The target was an ATP-binding protein from Caudoviricetes.

Target sequence: MPDLYYSRRAAAVVTGRLEKIYPSPLDFNIIEAELCRVLLALASDYTQPWLQQHTVHINERTRYIVTIKTPTGVEGDLAVSWRLIEYDGRVVPYVTAIEPGYQM

Starting nanobody sequence: EVQLVESGGGLVQPGGSLTLSCAASGFTFSLNVMAWYRQAPGKKRELVAGIFASGFPFYMDSVKGRFTISRDNAKNSVYLQMNSLRAEDTAVYYCAALARLNPNGNKLTLYWGQGTLVTVSS

The two are predicted to dock like this:
């Protein structure tokens, strides 16, 4: 079963600081549910096409961005940036950043 | 040590209701995502519903309006209320948790219970 790894900056968001980032309940409720769904999907099966929808290549490394849209738009969308890494001889998903204020 | 123990599975007639329970231990419940998955014979295990530590739920389209996920952080438990059951809901249902055991670690691990069988049959 694949595990999910993440950066220190992403850890702060995962540990429940979303309400400070998205104080509107309209945004917070949607953002929390969708972030939950993205993290579960990455940990269970990162090969799903919707997780790999936005692709950026940097120095031979493929990065993926999953955008979670906010209803109000005030703080902007939440972007989950992730890539594959090798850890203990296995390929695992690594969340490089979870960033509010993302604009497309 | 993370442990997830499911209960509440059984045989039920179409249109019936059933409540699944999952007791969780070995991690801080407030840091975790809890979910229910199911696996029908010959099929891949699929996500059914999930719930964040705040209590906000989400559902796959196939169960929206029929199933309700909830959690009780004081009891370290998550529940799946299943209503209007259909034959296609027959599966082994697994409780899952995405958890961090090491407070200074950078790893979330997806843990599984042993599963509880739900059979919907006339």
């Amino acid at each position: 079963m694949p595990d999910l790894y993440y950066s220190r900056r992403a850890a702060a968001v995962v540990t429940g600081r979303l309400e400070k980032i998205y104080p509107s309940p309209l945004d917070f409720n949607i953002i929390e549910a969708e972030l939950c769904r993205v993290l579960l999907a990455l940990a269970s099966d990162y090969t799903q096409p919707w997780l790999q929808q936005h692709t950026v290549h940097i120095n031979e490394r493929t990065r993926y961005i999953v955008t979670i849209k906010t209803p109000t738009g005030v703080e902007g969308d939440l972007a989950v940036s992730w890539r594959l890494i090798e850890y203990d001889g296995r390929v695992v998903p690594y969340v490089t950043a979870i960033e509010p204020g993302y604009q497309m | 040590e993370v442990q997830l123990v499911e209960s509440g599975g059984g045989l039920v007639q179409p249109g019936g209701s059933l409540t699944l329970s999952c007791a969780a231990s070995g991690f801080t419940f407030s840091l975790n995502v809890m979910a229910w998955y199911r696996q029908a014979p010959g099929k891949k295990r699929e996500l059914v519903a999930g719930i964040f530590a705040s209590g906000f739920p989400f559902y796959m389209d196939s169960v929206k309006g029929r199933f309700t996920i909830s959690r009780d952080n004081a009891k370290n438990s998550v529940y799946l209320q299943m209503n209007s059951l259909r034959a296609e809901d027959t599966a082994v249902y697994y409780c899952a948790a995405l958890a961090r055991l090491n407070p200074n670690g950078n790893k979330l691990t997806l843990y599984w219970g042993q599963g509880t069988l739900v059979t919907v049959s006339s």

All structures and outcomes below were predicted by computation, and none was tested experimentally.

## Round 1: Ala35Val and Gly105Lys

Carrying Ala35Val and Gly105Lys, the binder formed a weaker predicted interaction with the target than the starting design, which remained the incumbent. In CDR1, Ala35 had rested against target Leu40, while Gly105 in CDR3 had grazed target Tyr6. The variant could not be placed reliably on the target, so there were no new contacts to interpret, and neither mutation could be blamed alone.

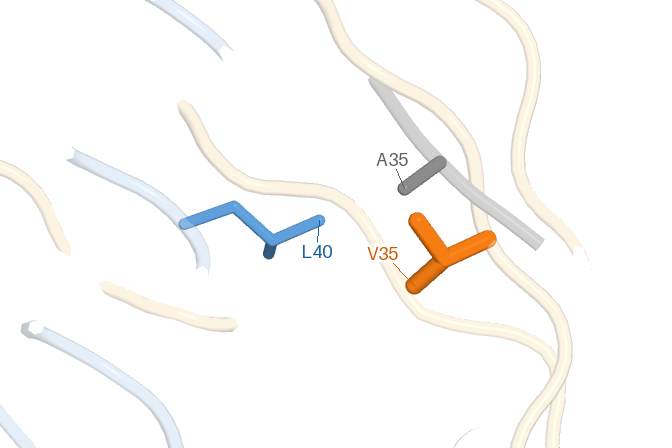
Ala35Val beside target Leu40, with the old side chain in gray, the new one in orange and the target in blue. Dashes in these pictures mark polar contacts in a single prediction; the text follows the consensus of the predictions, so the two can differ.

## Round 2: Leu31His

With Leu31His in place, predicted binding was about the same as for the incumbent. Leu31 in CDR1 had only brushed target Val14, and histidine found no consistent partner. The position seemed to contribute little, and leucine was kept.

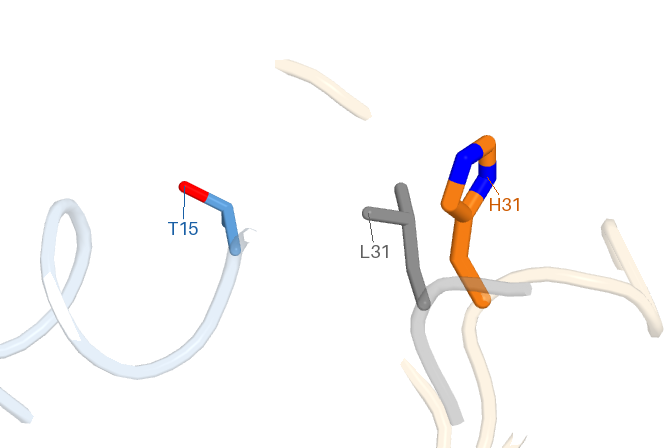
Leu31His, shown with target Thr15.

## Round 3: Ser54Thr

Tried Ser54Thr; binding to the target rose, per the model. Ser54 in CDR2 had hydrogen-bonded to target Glu32, whereas threonine made only light contact there. Elsewhere, binder Leu47 gained packing against target Leu40, and binder Leu110 formed a backbone hydrogen bond with target Pro2. The local contacts did not explain the gain, though the branched threonine may have adjusted how the binder sat. This variant became the incumbent.

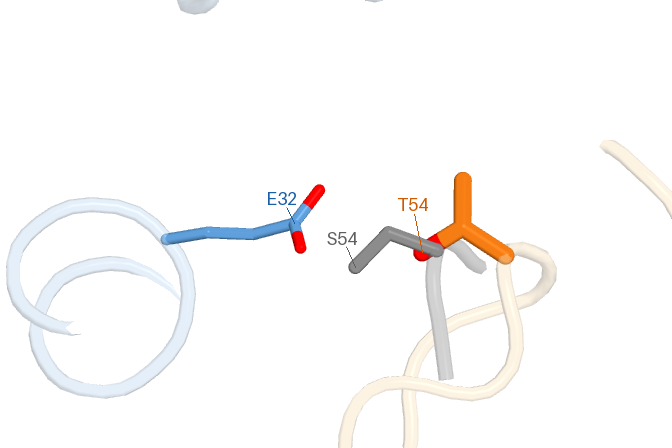
Ser54Thr, shown with target Glu32.

## Round 4: Phe52Ala

Carrying Phe52Ala, the binder was predicted to hold the target more strongly than the incumbent did. The CDR2 phenylalanine had lain against Glu32 and Cys36 on a target helix, and alanine kept only the Glu32 contact. Binder Thr54 and Phe56 now reached target Phe28 and Ile30, respectively, while binder Leu47 left target Leu40. Removing the bulky ring plausibly let the loop settle against the helix. The mutation was carried forward with Ser54Thr.

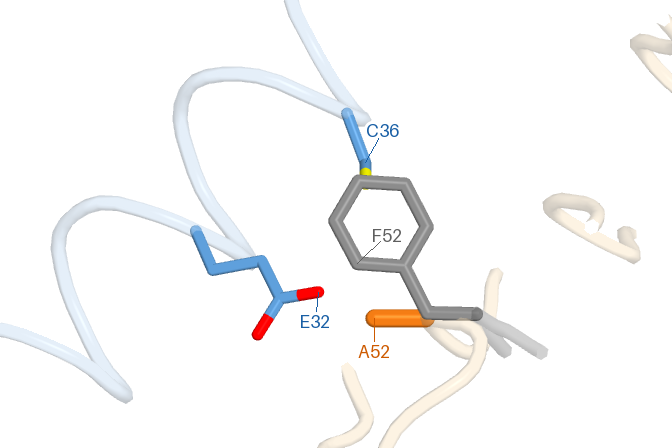
Phe52Ala, shown with target Glu32 and Cys36.

## Round 5: Val33Ile

With Val33Ile in place, modelled binding stayed about level with the incumbent. Both side chains at this CDR1 position met target Cys36 and Leu40, so the hydrophobic patch apparently accepted an extra carbon without rewarding it. The recent CDR2 contacts with target Phe28 and Ile30 disappeared at no evident cost. Valine stayed.

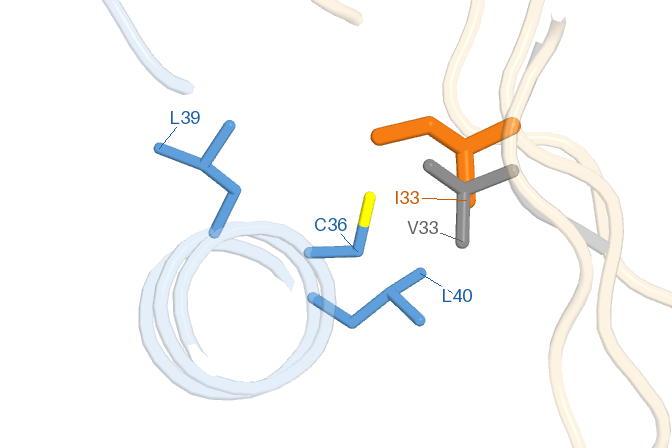
Val33Ile, shown with target Cys36, Leu39 and Leu40.

## Round 6: Arg100Asn

Tried Arg100Asn; binding held steady, per the model. In the incumbent, Arg100 of CDR3 had only skimmed target Tyr6 and Thr15. Asparagine hydrogen-bonded to that tyrosine, but a polar bond can largely just replace one made with water, which may explain the lack of benefit. The mutation was not kept.

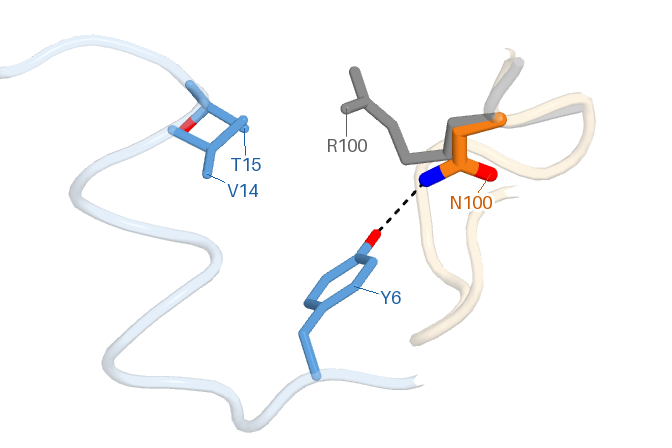
Arg100Asn, shown with target Tyr6, Val14 and Thr15.

## Round 7: Phe58His

Carrying Phe58His, the binder formed a predicted interaction that matched the incumbent's. Phe58 in CDR2 had covered target Ala33, Cys36, Arg37 and Leu40. Histidine still lay against target Cys36 and Arg37 and hydrogen-bonded to the Ala33 backbone, while binder Leu47 picked up contact with target Leu40. Binder Thr54 and Phe56 lost some packing. The gains may have offset the losses, and phenylalanine was retained.

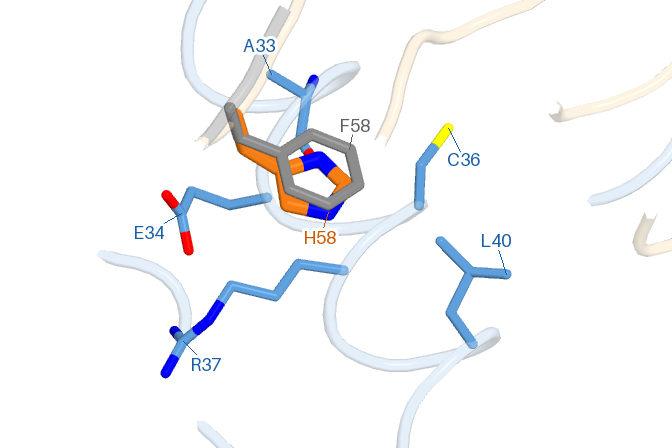
Phe58His, shown with target Ala33, Cys36, Arg37 and Leu40.

## Round 8: Ala52Trp

With Ala52Trp in place, computed binding was weaker than for the incumbent. Tryptophan kept alanine's contact with target Glu32 and added Cys36, but binder Thr54 lost target Phe28, and binder Phe56 lost target Ile30 and Ala33. Alanine had now outperformed both aromatic residues at this position, suggesting that a large ring propped CDR2 away from the helix. Ala52 stayed.

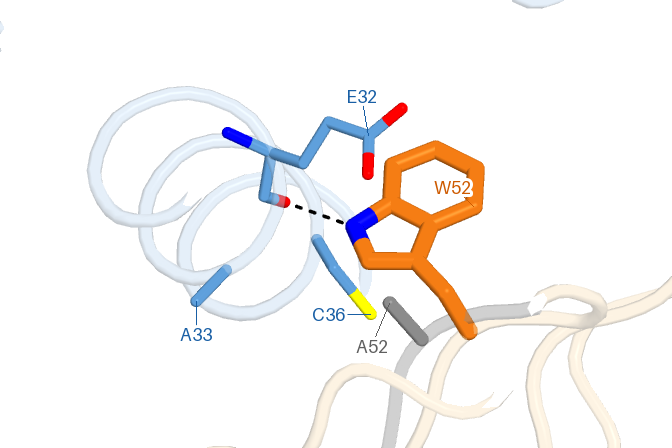
Ala52Trp, shown with target Glu32, Ala33 and Cys36.

## Round 9: Phe56Thr and Lys107Arg

Tried Phe56Thr with Lys107Arg; predicted binding was essentially unchanged. Phe56 in CDR2 had leaned on target Asn29, Ile30 and Ala33, whereas threonine kept Asn29 and hydrogen-bonded to target Glu32. In CDR3, Lys107 had lain along target Asp3 and Tyr5, and arginine retained only Tyr5.

New hydrogen bonds joined the backbones of binder Leu108 and Leu110 to target Asp3, and binder Thr109 to the backbone of target Met1. Binder Thr54 lost target Phe28. The mutations might each have been neutral or might have cancelled out, and the pair was set aside.

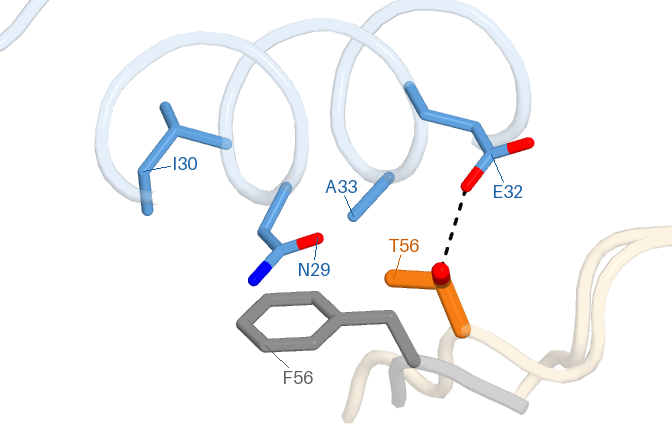
Phe56Thr, shown with target Asn29, Ile30, Glu32 and Ala33.

## Round 10: Pro57Ala

Carrying Pro57Ala, the binder was expected to bind about as well as the incumbent. Proline and alanine at this CDR2 position both made only glancing contact with target Ala33. Binder Thr54 and Phe56 lost some packing, but the loop did not appear to depend on proline's rigidity. The incumbent stood.

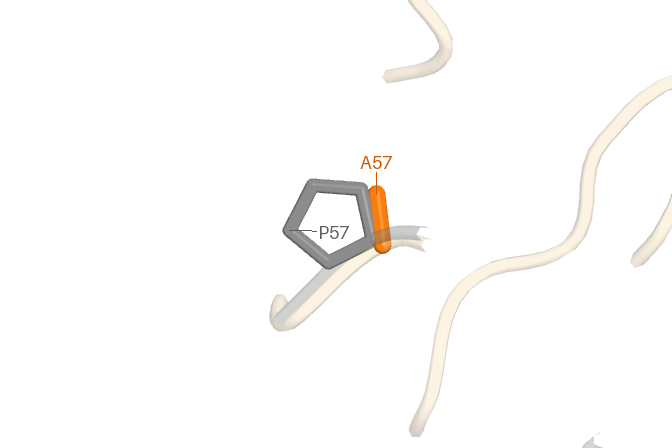
Pro57Ala, with no target residue near enough to be drawn.

## Round 11: Leu110Val

With Leu110Val in place, predicted binding fell below that of the incumbent. Leu110 in CDR3 had nestled against target Pro2, Ala43 and Ser44 and shared a backbone hydrogen bond with Pro2, bridging the target's N-terminal segment and helical surface. Valine lost all of this and merely grazed target Leu40.

Binder Val33 and Ala35 also came off target Leu40, and binder Ala52 off target Glu32. Instead, binder Leu47 met target Leu40 and Ala41, and binder Met60 met target Trp50. The shorter, beta-branched side chain probably failed to fill the site, letting the binder shift. Leucine was kept.

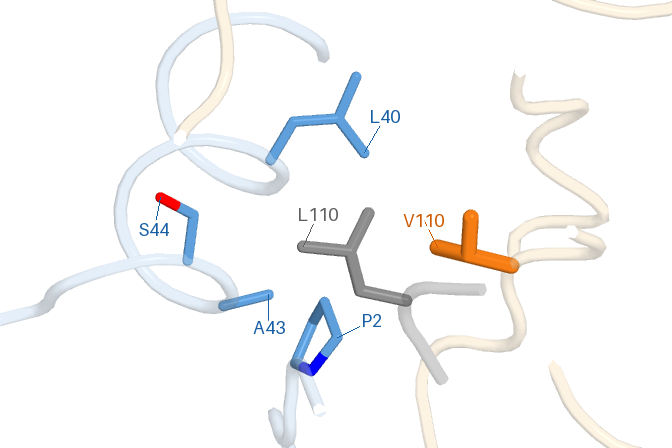
Leu110Val, shown with target Pro2, Leu40, Ala43 and Ser44.

## Round 12: Tyr111Thr

Tried Tyr111Thr; binding stayed about level, according to the model. Tyr111 in CDR3 had made marginal contact with target Met1, and threonine had no lasting contact. The ring seemed dispensable to the interface, but the mutation was not adopted.

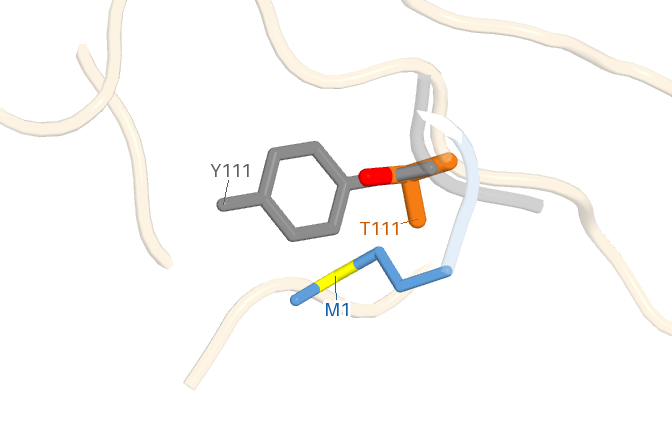
Tyr111Thr, shown with target Met1.

## Round 13: Thr109Ser

Carrying Thr109Ser, the binder formed a modelled interaction comparable to the incumbent's. Serine preserved this CDR3 position's hydrogen bond to target Asp3 but gave up threonine's packing against target Met1, and binder Thr54 again lost target Phe28. The hydroxyl common to both residues may have been the useful part. Threonine stayed.

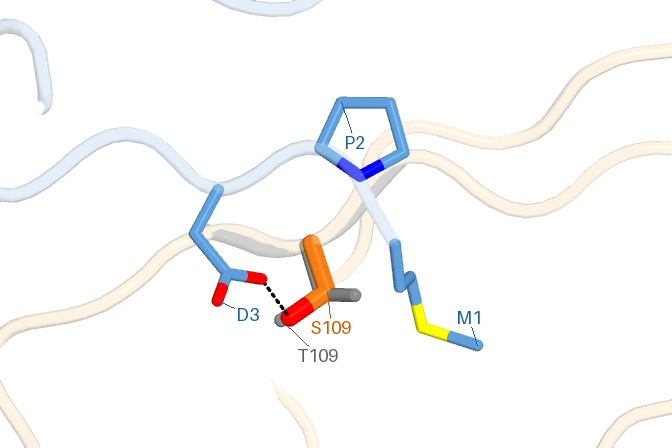
Thr109Ser, shown with target Met1, Pro2 and Asp3.

## Round 14: Leu98Val

With Leu98Val in place, computed binding was about the same as for the incumbent. Leu98 in CDR3 had touched target Leu39 and Leu40, while valine reached only Leu40. Binder Val33 and Ala35 lost target Leu40, and binder Tyr37 lost target Ser44. New packing by binder Arg45, Leu47 and Met60, against target Met1, Leu40 and Arg37 respectively, may have compensated. Leucine was retained.

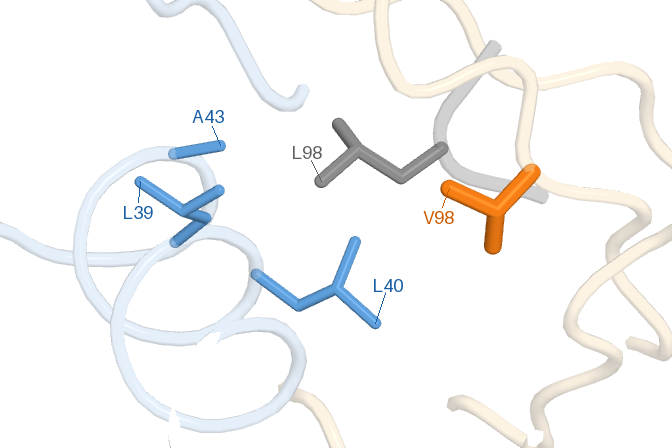
Leu98Val, shown with target Leu39, Leu40 and Ala43.

## Round 15: Phe56Thr and Gly105Ile

Tried Phe56Thr with Gly105Ile; binding strengthened, per the model. Threonine exchanged the ring's packing against target Asn29, Ile30 and Ala33 for a hydrogen bond to target Glu32, whose carboxylate is a natural partner for a hydroxyl. In the incumbent, the backbone of Gly105 had hydrogen-bonded to target Tyr6, whereas isoleucine only brushed target Tyr5 and Tyr6. Binder Thr54 lost target Phe28.

Phe56Thr had brought no gain alongside Lys107Arg, so the accompanying mutation seemed to matter. Isoleucine may have restrained CDR3, but the contacts did not settle the cause and neither mutation was tested alone. Both were carried into the new incumbent.

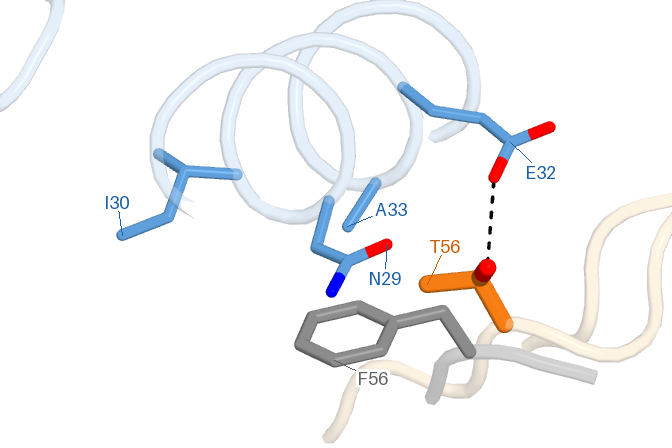
Phe56Thr, shown with target Asn29, Ile30, Glu32 and Ala33.

## Round 16: Thr56Leu

Carrying Thr56Leu, the binder roughly matched the incumbent in predicted binding. Leucine replaced the hydrogen bond to target Glu32 with packing against target Asn29 and Glu32, and binder Lys44 gained a salt bridge to target Asp45. The hydrogen bond therefore appeared replaceable. Threonine was kept.

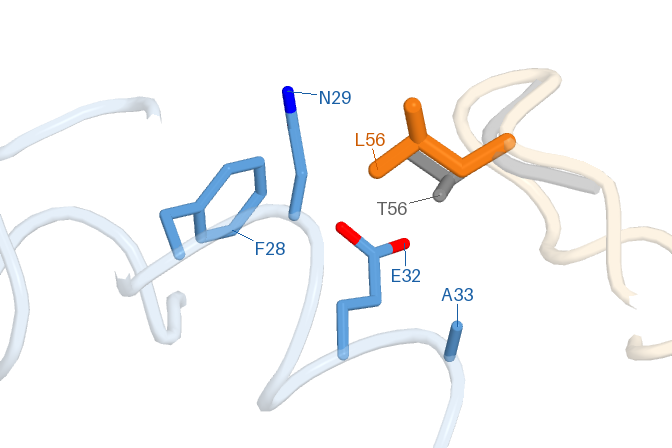
Thr56Leu, shown with target Phe28, Asn29, Glu32 and Ala33.

## The best design

The best design came from round 15 and combined Phe52Ala, Ser54Thr, Phe56Thr and Gly105Ile. Its predicted binding was far better than that of the start, and its interface was modelled with confidence.

Final sequence: EVQLVESGGGLVQPGGSLTLSCAASGFTFSLNVMAWYRQAPGKKRELVAGIAATGTPFYMDSVKGRFTISRDNAKNSVYLQMNSLRAEDTAVYYCAALARLNPNINKLTLYWGQGTLVTVSS

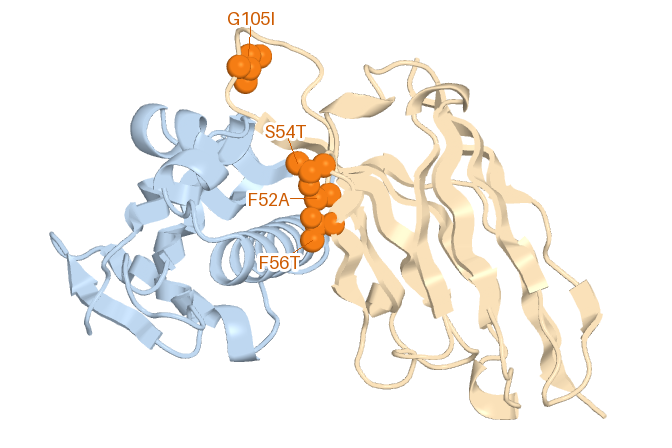
The whole final complex, with the target in pale blue, the binder in pale orange and the side chains that differ from the start as orange spheres.

## What this target wants from a binder

The predictions favored nonpolar cover for the target's helical patch around Cys36, Leu39 and Leu40, supplied by binder Val33, Ala35, Phe58 and Leu98. Isoleucine at binder position 33, histidine at 58 and valine at 98 were tolerated without gain. Framework Tyr37 and Leu47 added packing against target Ser44 and Arg37, respectively.

Near target Glu32, the favored CDR2 had a small alanine at 52 and threonine rather than serine at 54. Binder Thr54 and Thr56 both hydrogen-bonded to that glutamate in the best design, although leucine served about as well at 56.

CDR3 ran along the target's N-terminal segment, with backbone hydrogen bonds from binder Asn106, Leu108 and Leu110 to target Tyr6, Leu4 and Pro2, respectively. The favored loop had a hydroxyl at 109 for target Asp3 and a leucine at 110 to reach target Ala43 and Ser44. Binder Ile105 was supported only in combination with a change at 56.

The predictions argued against a large aromatic residue at binder position 52, against shortening Leu110 to valine, and against combining Ala35Val with Gly105Lys.